The surface this binder covers is a stretch of β-strands and adjoining loops on a putative enzyme related to lactoylglutathione lyase, from Pseudonocardiaceae. The strands offer valines, threonines, an isoleucine and a tyrosine, with negatively charged glutamates among them, and one loop presents a proline and a glycine. The binder is an 80-residue, mostly helical minibinder. All the structures and binding effects described here come from computer prediction, and none from laboratory measurement.

Target sequence: MTAGDQNIDSVLAGVAVADFEAAQSWYSKLFGREPDVVPTEGIAEWQLAPNAWVQLTENPDRAGKSSVVIGVRDLAAQVKSIEAAGFTAGAVEEYPGIVKTSTIFDAEGNEVTFVEELTE

Starting binder sequence: GKKKRKTNLGAFIERSIRKYAKKHGLDISGYDLNDMEDFIEAFDIALKDYYKRKGKSFEEYLKKKKEVRRMLRRQWREVN

Predicted starting complex, target first:
């Protein structure tokens, strides 16, 4: 048992952009839906798993410096899904027995990496 | 020169290497995984074991080792 099991309840991964309107459209397409929550102007949030969120924030001073790693159960399926939505996903890179990865960058240089763990 | 540090993906990979090493009884305790060259060498221990377990040829291992080293080096970026 870990301390997170007893007290920590959720997490948001922050992604900062300067062009919020364009980025919101881009992340909505990437995640396949409109934001689940828009708490205020310049913030949009998607719940990607029960207690895990991505929060897009209009923040020009930090724009383009974010890196988010998103664990997925089936990377090939994830890549197929985002390519069907019009994206060009990064080439699948395999670290044999350890992970498979695919990376995509938004227009401002924020890095989003989908990762499938292979260690079982 | 400027300092480099492990990317978020590099940190994810480190966790997975430690899982693999624990599962298969591999000792990587002699490596400082915050050091790029040590990280690459520790990964190679896991990669060699994986290829051995899969019955792959040494030539196949060497080819993949070269590719993996290139990919792992990309997981260190300059700190500004």
């Amino acid at each position: 048992m870990t301390a997170g099991d007893q007290n920590i309840d959720s997490v948001l991964a922050g992604v900062a952009v300067a062009d919020f309107e364009a980025a919101q459209s881009w992340y909505s397409k990437l995640f396949g839906r409109e934001p689940d929550v828009v708490p205020t102007e310049g913030i949009a949030e998607w719940q990607l798993a029960p207690n895990a969120w991505v929060q897009l924030t209009e923040n020009p001073d930090r724009a383009g410096k974010s890196s988010v790693v998103i664990g997925v159960r089936d990377l090939a399926a994830q890549v197929k899904s985002i390519e069907a939505a019009g994206f060009t996903a990064g080439a699948v890179e395999e670290y044999p027995g350890i992970v498979k990865t695919s990376t995509i960058f938004d227009a401002e240089g924020n890095e989003v990496t989908f990762v499938e763990e292979l260690t079982e | 020169g400027k300092k480099k540090r492990k990317t978020n993906l590099g940190a994810f990979i480190e966790r997975s290497i430690r899982k693999y090493a624990k599962k298969h009884g591999l000792d990587i305790s002699g490596y400082d995984l915050n050091d790029m060259e040590d990280f690459i060498e520790a990964f190679d221990i896991a990669l060699k074991d994986y290829y051995k377990r899969k019955g792959k040829s040494f030539e196949e291992y060497l080819k993949k080792k070269k590719e993996v080293r290139r990919m792992l080096r990309r997981q260190w970026r300059e700190v500004n």

At the outset, the binder's first helix lies against target residues including Val69, Val99, Thr101, Thr113, Val115 and Glu117. Its second and third helices gather around the target segment from Glu93 to Ile98. Each new design is made by mutating the current lead, meaning the best binder so far, and is compared with it. The starting sequence is the first to hold that role.

We begin with the L9F, K19R and K23R variant. Predicted verdict: a severely impaired binder. In the current lead, Leu9 rests on the target's Thr101 and Thr113, Lys19 forms a salt bridge with target Glu117, and Lys23 lies against target Glu120 and hydrogen-bonds to its backbone. The mutant cannot be placed reliably on the target, so there are no new contacts to inspect. Both arginines preserve positive charge, which makes the bulkier, stiffer phenylalanine a reasonable suspect, but the three mutations cannot be separated. None is kept.

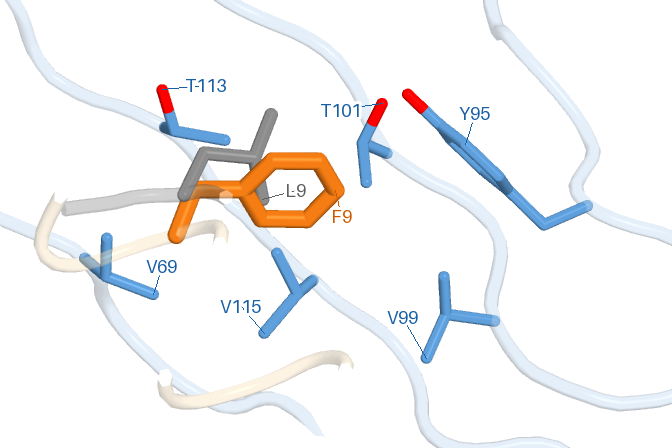
L9F is shown with target Thr101, Thr113 and nearby residues, with the old side chain in gray, the new one in orange and the target's residues in blue. Throughout, dashed lines are the polar contacts of just the one model drawn; the description keeps to bonds found in a majority of the models.

If you make M71N, predicted binding goes down. The binder's Met71, in the third helix, lies against the target's Glu93 and Tyr95. Asparagine reaches the same residues, and binder Val68 also settles against Tyr95, so the contacts alone do not explain the decline. A short, polar amide may cover the tyrosine ring less well than a long, flexible side chain does. Methionine stays.

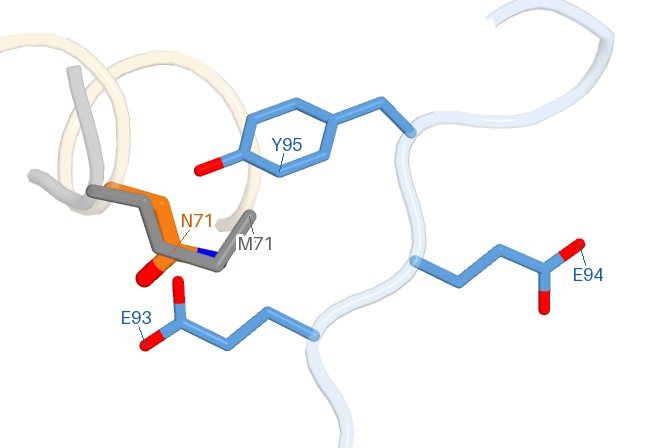
M71N is shown with target Glu93, Glu94 and Tyr95.

Let's talk about K64F. It is predicted to hurt binding. Lys64, also in the binder's third helix, hydrogen-bonds to the backbone of target Glu94 and leans on target Pro96. Phenylalanine cannot make that bond and only grazes the proline. Aromatic rings often stack well on proline, but this one apparently fits the available space poorly, and the current lead is unchanged.

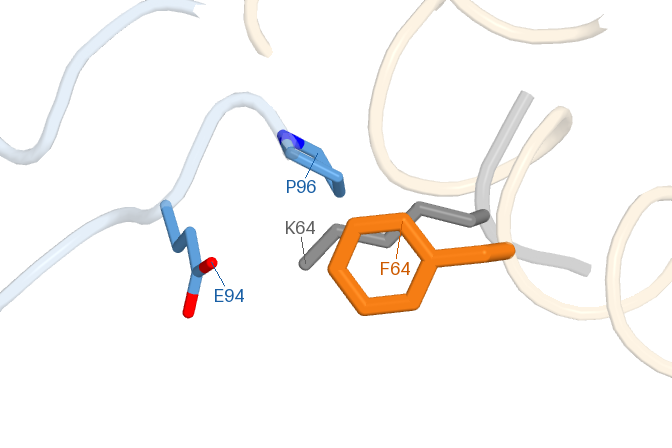
K64F is shown with target Glu94 and Pro96.

The combination of N8S, K64E and L72V seems to do little to predicted binding. In the binder's first helix, Asn8 hydrogen-bonds to the backbone of target Ser67, whereas Ser8 just brushes target Val69. Glu64 gives up the bond to target Glu94 but stays on Pro96, and Val72 makes fainter contact with target Tyr95 than leucine does. Meanwhile, binder Ile17 gains contact with target Ile98, and the backbone of binder Met71 hydrogen-bonds to Tyr95. Either these gains offset the losses or the lost bonds matter little. The design is not adopted.

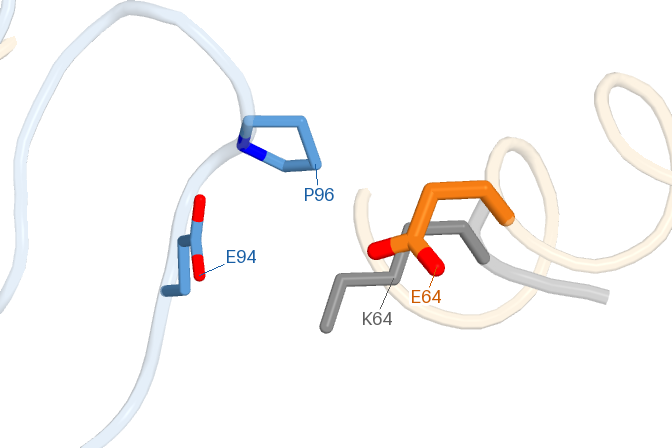
K64E is shown with target Glu94 and Pro96.

Next is the R77K variant. Predicted verdict: an equivalent binder. Arg77, in a strand beyond the binder's third helix, forms a salt bridge with target Glu111, while lysine finds no lasting partner on the target. The bridge therefore appears to contribute little, as is common when charged groups can interact with water instead. The current lead retains arginine.

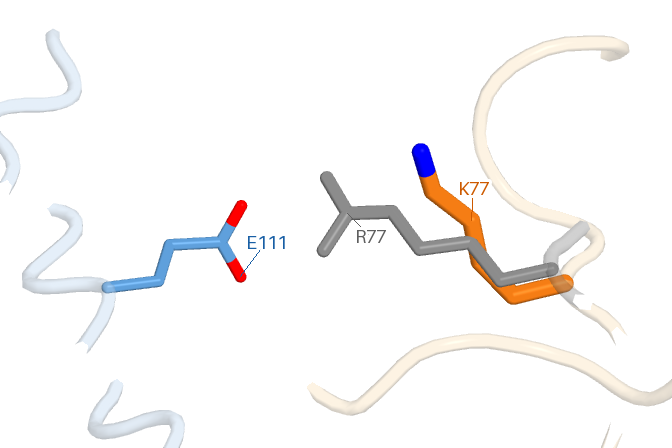
R77K is shown with target Glu111.

If you make N8A, S16I and Q75M together, predicted binding stays about where it is. Ser16, in the binder's first helix, is only just within reach of the target's Ile98, Val99, Glu117 and Thr119, and isoleucine makes firm contact with them. Ala8 loses the bond to target Ser67, merely skimming that residue and Val69. Binder position 75 hardly meets target Tyr95 as either glutamine or methionine. A gain at 16 could be hidden by a cost elsewhere, or isoleucine could be slightly too large. These mutations are set aside.

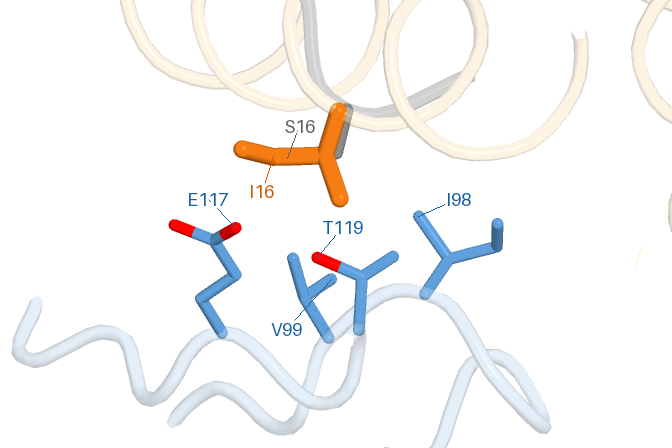
S16I is shown with target Ile98, Val99, Glu117 and Thr119.

Consider L9H, Y20D and Y50R. Together they are predicted to hurt binding badly. The binder loses Leu9 from the target's Thr101 and Thr113, Tyr20 from target Ile98, and the second helix's Tyr50 from target Pro96 and Gly97. No dependable bound arrangement emerges. Putting polar or charged groups at all three packing positions probably removes too much nonpolar contact, though the blame cannot be divided. The current lead stands.

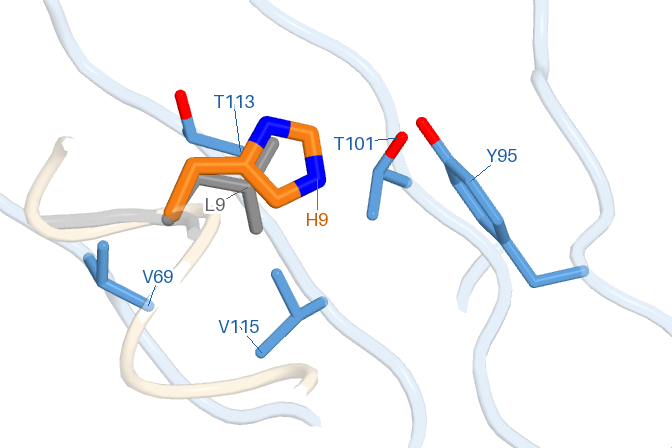
L9H is shown with target Val69, Tyr95, Thr101, Thr113 and Val115.

The K64Y mutation seems to weaken predicted binding. Unlike phenylalanine, tyrosine at this binder position does sit against target Pro96, but it too lacks lysine's bond to the Glu94 backbone. The design containing Glu64 also lacks that bond and holds level, so its loss may not be the whole explanation. A rigid ring may simply suit this spot less well than a flexible chain. Lysine remains.

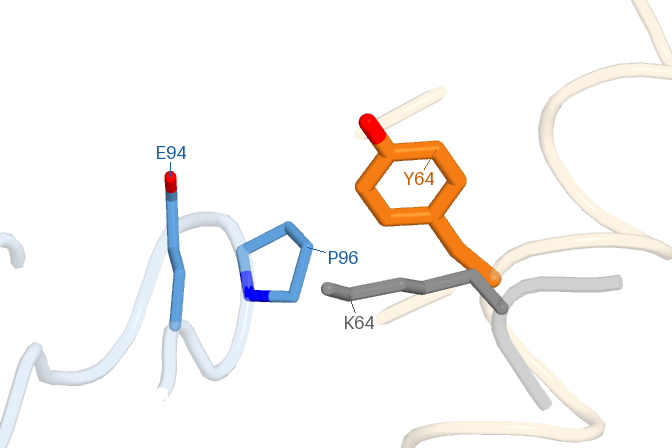
K64Y is shown with target Glu94 and Pro96.

Now comes the S16V variant. Predicted verdict: an improved binder. Where the binder's serine makes only glancing contact, valine nestles against the target's Ile98, Val99, Glu117 and Thr119. A small, branched, nonpolar side chain plausibly fills a gap and shields the isoleucine and valine opposite from water. Ile16 reaches the same residues without an overall gain, but it comes with other mutations, so the two cannot be compared cleanly. The S16V design becomes the current lead.

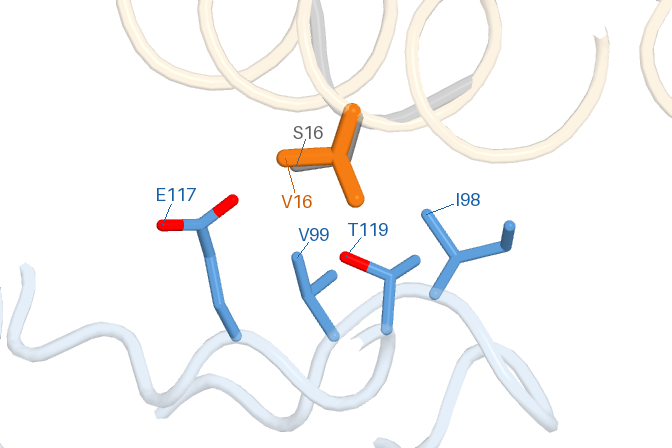
S16V is shown with target Ile98, Val99, Glu117 and Thr119.

If you make M71R in this new lead, predicted binding falls. Arginine preserves methionine's contacts with target Glu93 and Tyr95 and adds a hydrogen bond to the Glu94 backbone. Elsewhere, binder Arg77 loses its salt bridge to target Glu111. R77K loses that bridge with no evident penalty, so the contacts leave this result unexplained. The mutation is not carried forward.

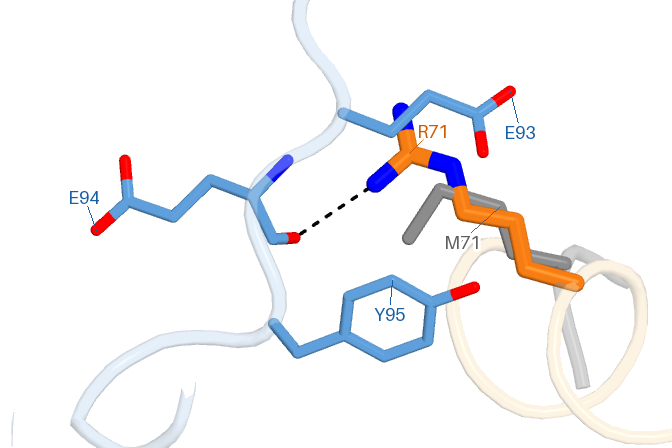
M71R is shown with target Glu93, Glu94 and Tyr95.

Let's look at F12W, K52E and L72I. As a set, they are predicted to help binding. In the current lead's first helix, Phe12 rests on the target's Val69, Val99 and Val115. Tryptophan leaves Val99 but keeps the other valines, extends over target Gly71, and both touches and hydrogen-bonds to target Glu117. Glycine leaves room for a broad ring, and the indole NH can donate a bond that phenylalanine cannot. Binder position 52, in the second helix, has no stable target contact before or after, and Ile72 meets target Tyr95 more lightly than leucine does. Tryptophan is the likeliest contributor, though it is not tested alone. All three mutations enter the current lead.

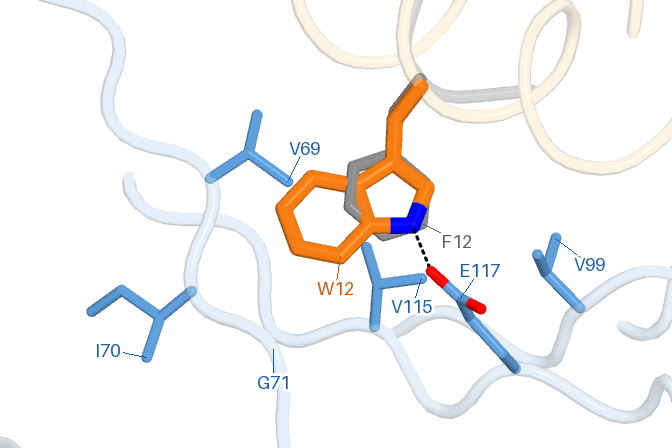
F12W is shown with target Val69, Gly71, Val99, Val115 and Glu117.

The N8T, I17L and Y20S mutations seem to leave predicted binding much the same. All lie in the binder's first helix. Thr8 trades the bond to target Ser67 for packing against Val69, and position 17 only grazes target Ile98 with either side chain. Tyr20 covers target Ile98 and Thr119, whereas Ser20 scarcely reaches Gly97 and Ile98. A new salt bridge between binder Arg53 and target Glu120 may compensate, or the tyrosine may be dispensable. The design is not taken up.

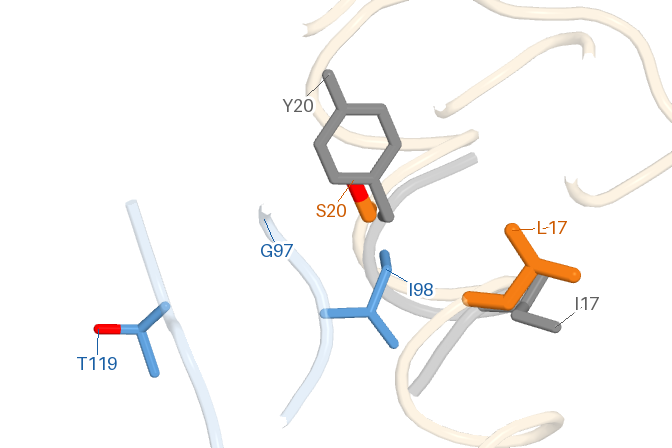
Y20S and I17L are shown with target Gly97, Ile98 and Thr119.

Turn to the K63E variant. Predicted verdict: a comparable binder. Neither lysine nor glutamate at this position in the binder's third helix holds a contact with the target. That probably explains why a charge reversal passes unnoticed, even opposite an acidic surface. The current lead keeps Lys63.

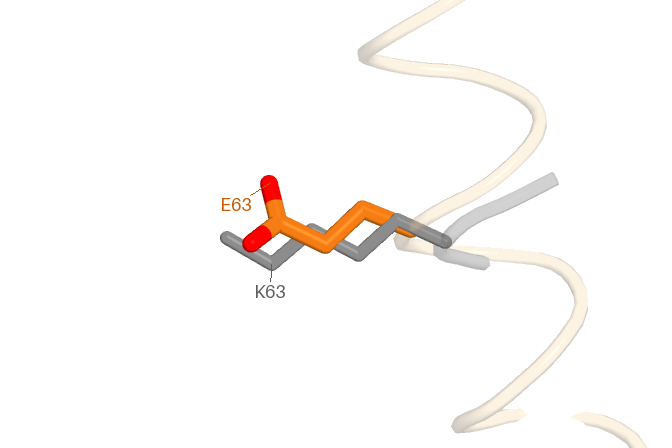
K63E is shown, with no target residue near enough to be drawn.

If you make L9S, V16Q and Q75M, predicted binding drops sharply. The binder gives up Leu9 against target Thr101 and Thr113, and Val16 against target Ile98, Val99, Glu117 and Thr119. The complex can no longer be modelled with confidence. Gln75 has only marginal contact with target Tyr95, and Q75M appears in an earlier neutral design, so suspicion falls on the polar replacements in the first helix. All three are discarded.

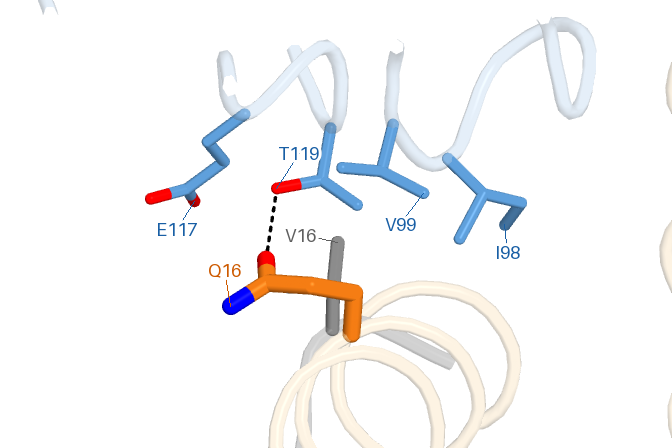
V16Q is shown with target Ile98, Val99, Glu117 and Thr119.

Let's talk about I13T, V16K and F43M. They are predicted to do substantial harm to binding. Ile13, in the binder's first helix, packs against target Tyr95 and Val99, which threonine hardly reaches. Lys16 stays on target Ile98 and forms a salt bridge with Glu117, but loses Val99 and Thr119, while binder Trp12 loses both its packing and its hydrogen bond with Glu117. In the second helix, Met43 keeps phenylalanine's contact with target Tyr95 but not Ile98. Binder Lys64 gains a bond to the target's Glu94 backbone and binder Val68 meets Tyr95, yet these do not rescue the design. The new salt bridge seems a poor trade for disrupted packing, and the current lead holds.

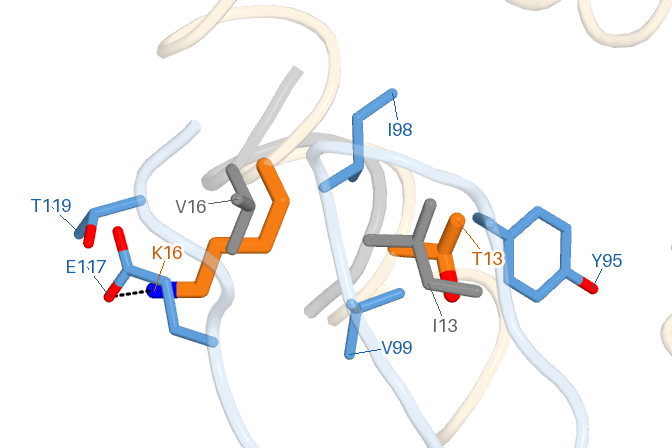
V16K and I13T are shown with target Tyr95, Ile98, Val99, Glu117 and Thr119.

The combination of F43M, K64M and M71R seems to help predicted binding. Here the binder's Met43 keeps phenylalanine's contacts with both target Tyr95 and Ile98. Met64 lies on target Pro96, which is all that Lys64 does in the current lead, and offers a flexible chain without the charge. Arg71 stays against target Glu93 and Tyr95 and adds the bond to the Glu94 backbone. M71R alone is unfavorable in an earlier lead, with the same local contacts, so its value may depend on its neighbors, or the methionines may supply the gain. The three go forward together as the current lead.

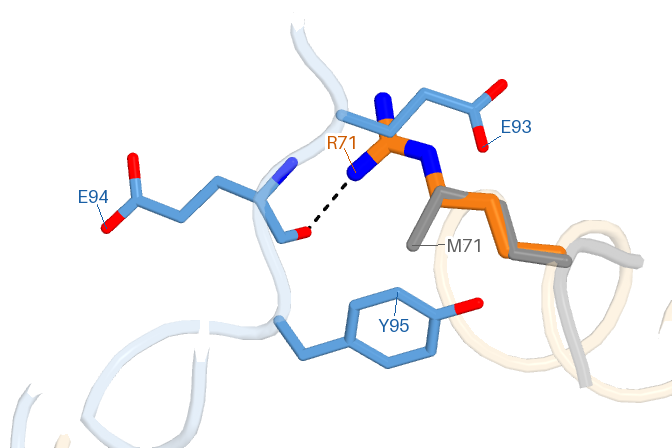
M71R is shown with target Glu93, Glu94 and Tyr95.

Next is the Y20N variant. Predicted verdict: an equivalent binder. The binder's Tyr20 lies on target Ile98 and Thr119, and asparagine retains only Ile98. Together with the design containing Ser20, this suggests that the aromatic ring and its contact with Thr119 are not essential. With no gain from the exchange, tyrosine stays.

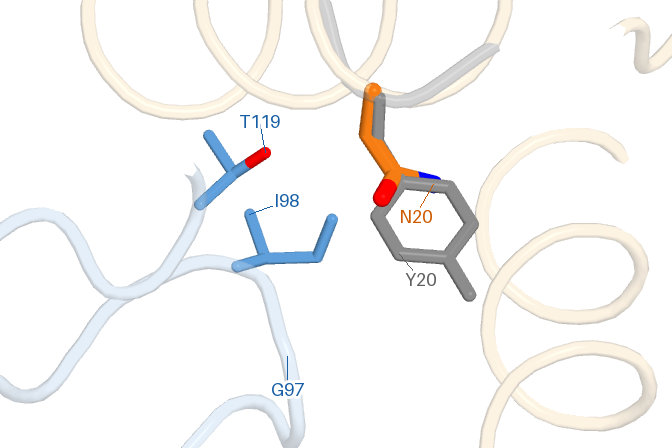
Y20N is shown with target Gly97, Ile98 and Thr119.

If you make Y20W, M43F and L47A, predicted binding goes down steeply. Trp20 keeps target Thr119 but leaves Ile98, while Phe43 touches target Tyr95 and Ile98 as methionine does. Leu47, in the binder's second helix, presses on target Pro96, which alanine can only just reach. Binder Tyr50 also loses Pro96, and binder Ile17 loses Ile98. New contacts from binder Val68 to Pro96 and a hydrogen bond from binder Gln75 to Tyr95 do not make up the difference. A loosened grip on this target loop is a plausible cause, though no single mutation is isolated. The design is dropped.

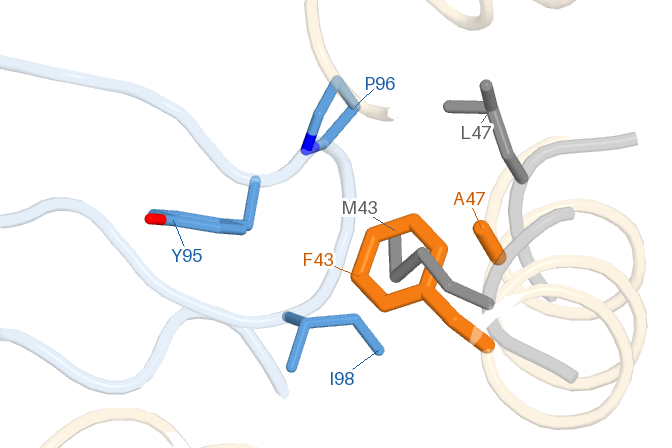
M43F and L47A are shown with target Tyr95, Pro96 and Ile98.

Consider R71W. It is predicted to hurt binding severely. The binder's Arg71 lies along target Glu93 and Tyr95 and bonds to the Glu94 backbone, but with tryptophan no trustworthy complex is obtained. Methionine and arginine both feature here in leads, while asparagine and tryptophan fare worse, which suggests a need for a long, slender, flexible side chain. Arginine is retained.

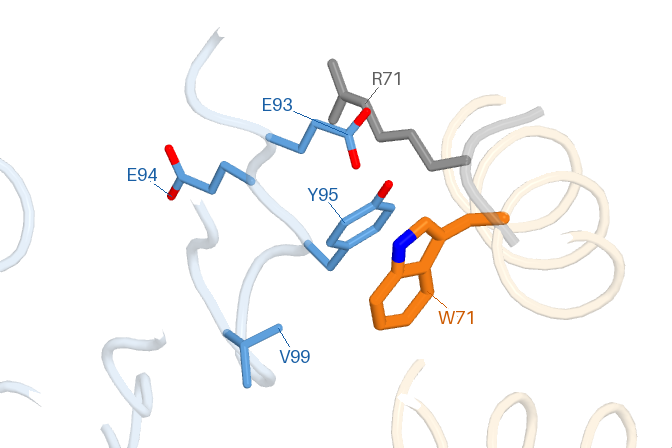
R71W is shown with target Glu93, Glu94, Tyr95 and Val99.

The best design overall is therefore the lead carrying F12W, S16V, F43M, K52E, K64M, M71R and L72I. It is predicted to bind far better than the starting binder, and its interface is modelled with confidence.

Final binder sequence: GKKKRKTNLGAWIERVIRKYAKKHGLDISGYDLNDMEDFIEAMDIALKDYYERKGKSFEEYLKMKKEVRRRIRRQWREVN

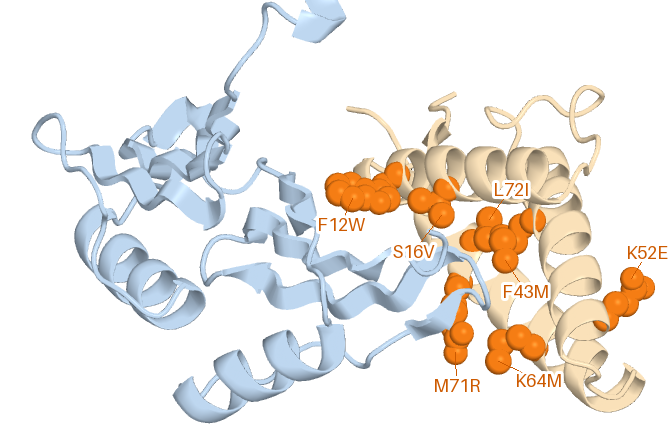
The whole final complex is shown with the target in pale blue, the binder in pale orange and the side chains that differ from the start as orange spheres.

Against this target, the predictions favor close nonpolar packing from the binder's first helix. That means valine at 16, against the target's Ile98 and Val99, and probably tryptophan at 12, spanning target Val69, Gly71 and Val115 and bonding to Glu117. Leu9 and Ile13 appear worth preserving, although they are only ever changed alongside other residues. Around the target's Tyr95, Pro96 and Ile98, the favored binder keeps Leu47, Tyr50 and Tyr51 and combines methionines at 43 and 64 with arginine at 71, a residue supported only in that combination.

The predictions argue against aromatic rings at binder position 64, asparagine or tryptophan at 71 and, less directly, long polar side chains at 16 or a shortened one at 47. Binder positions 8, 20, 63 and 77 tolerate at least some substitutions. Salt bridges from binder Lys19, Lys23, Arg74 and Arg77 to target Glu117, Glu120, Glu93 and Glu111, respectively, accompany the final interface, but the predictions give no reason to add charge pairs at the expense of well-fitted packing.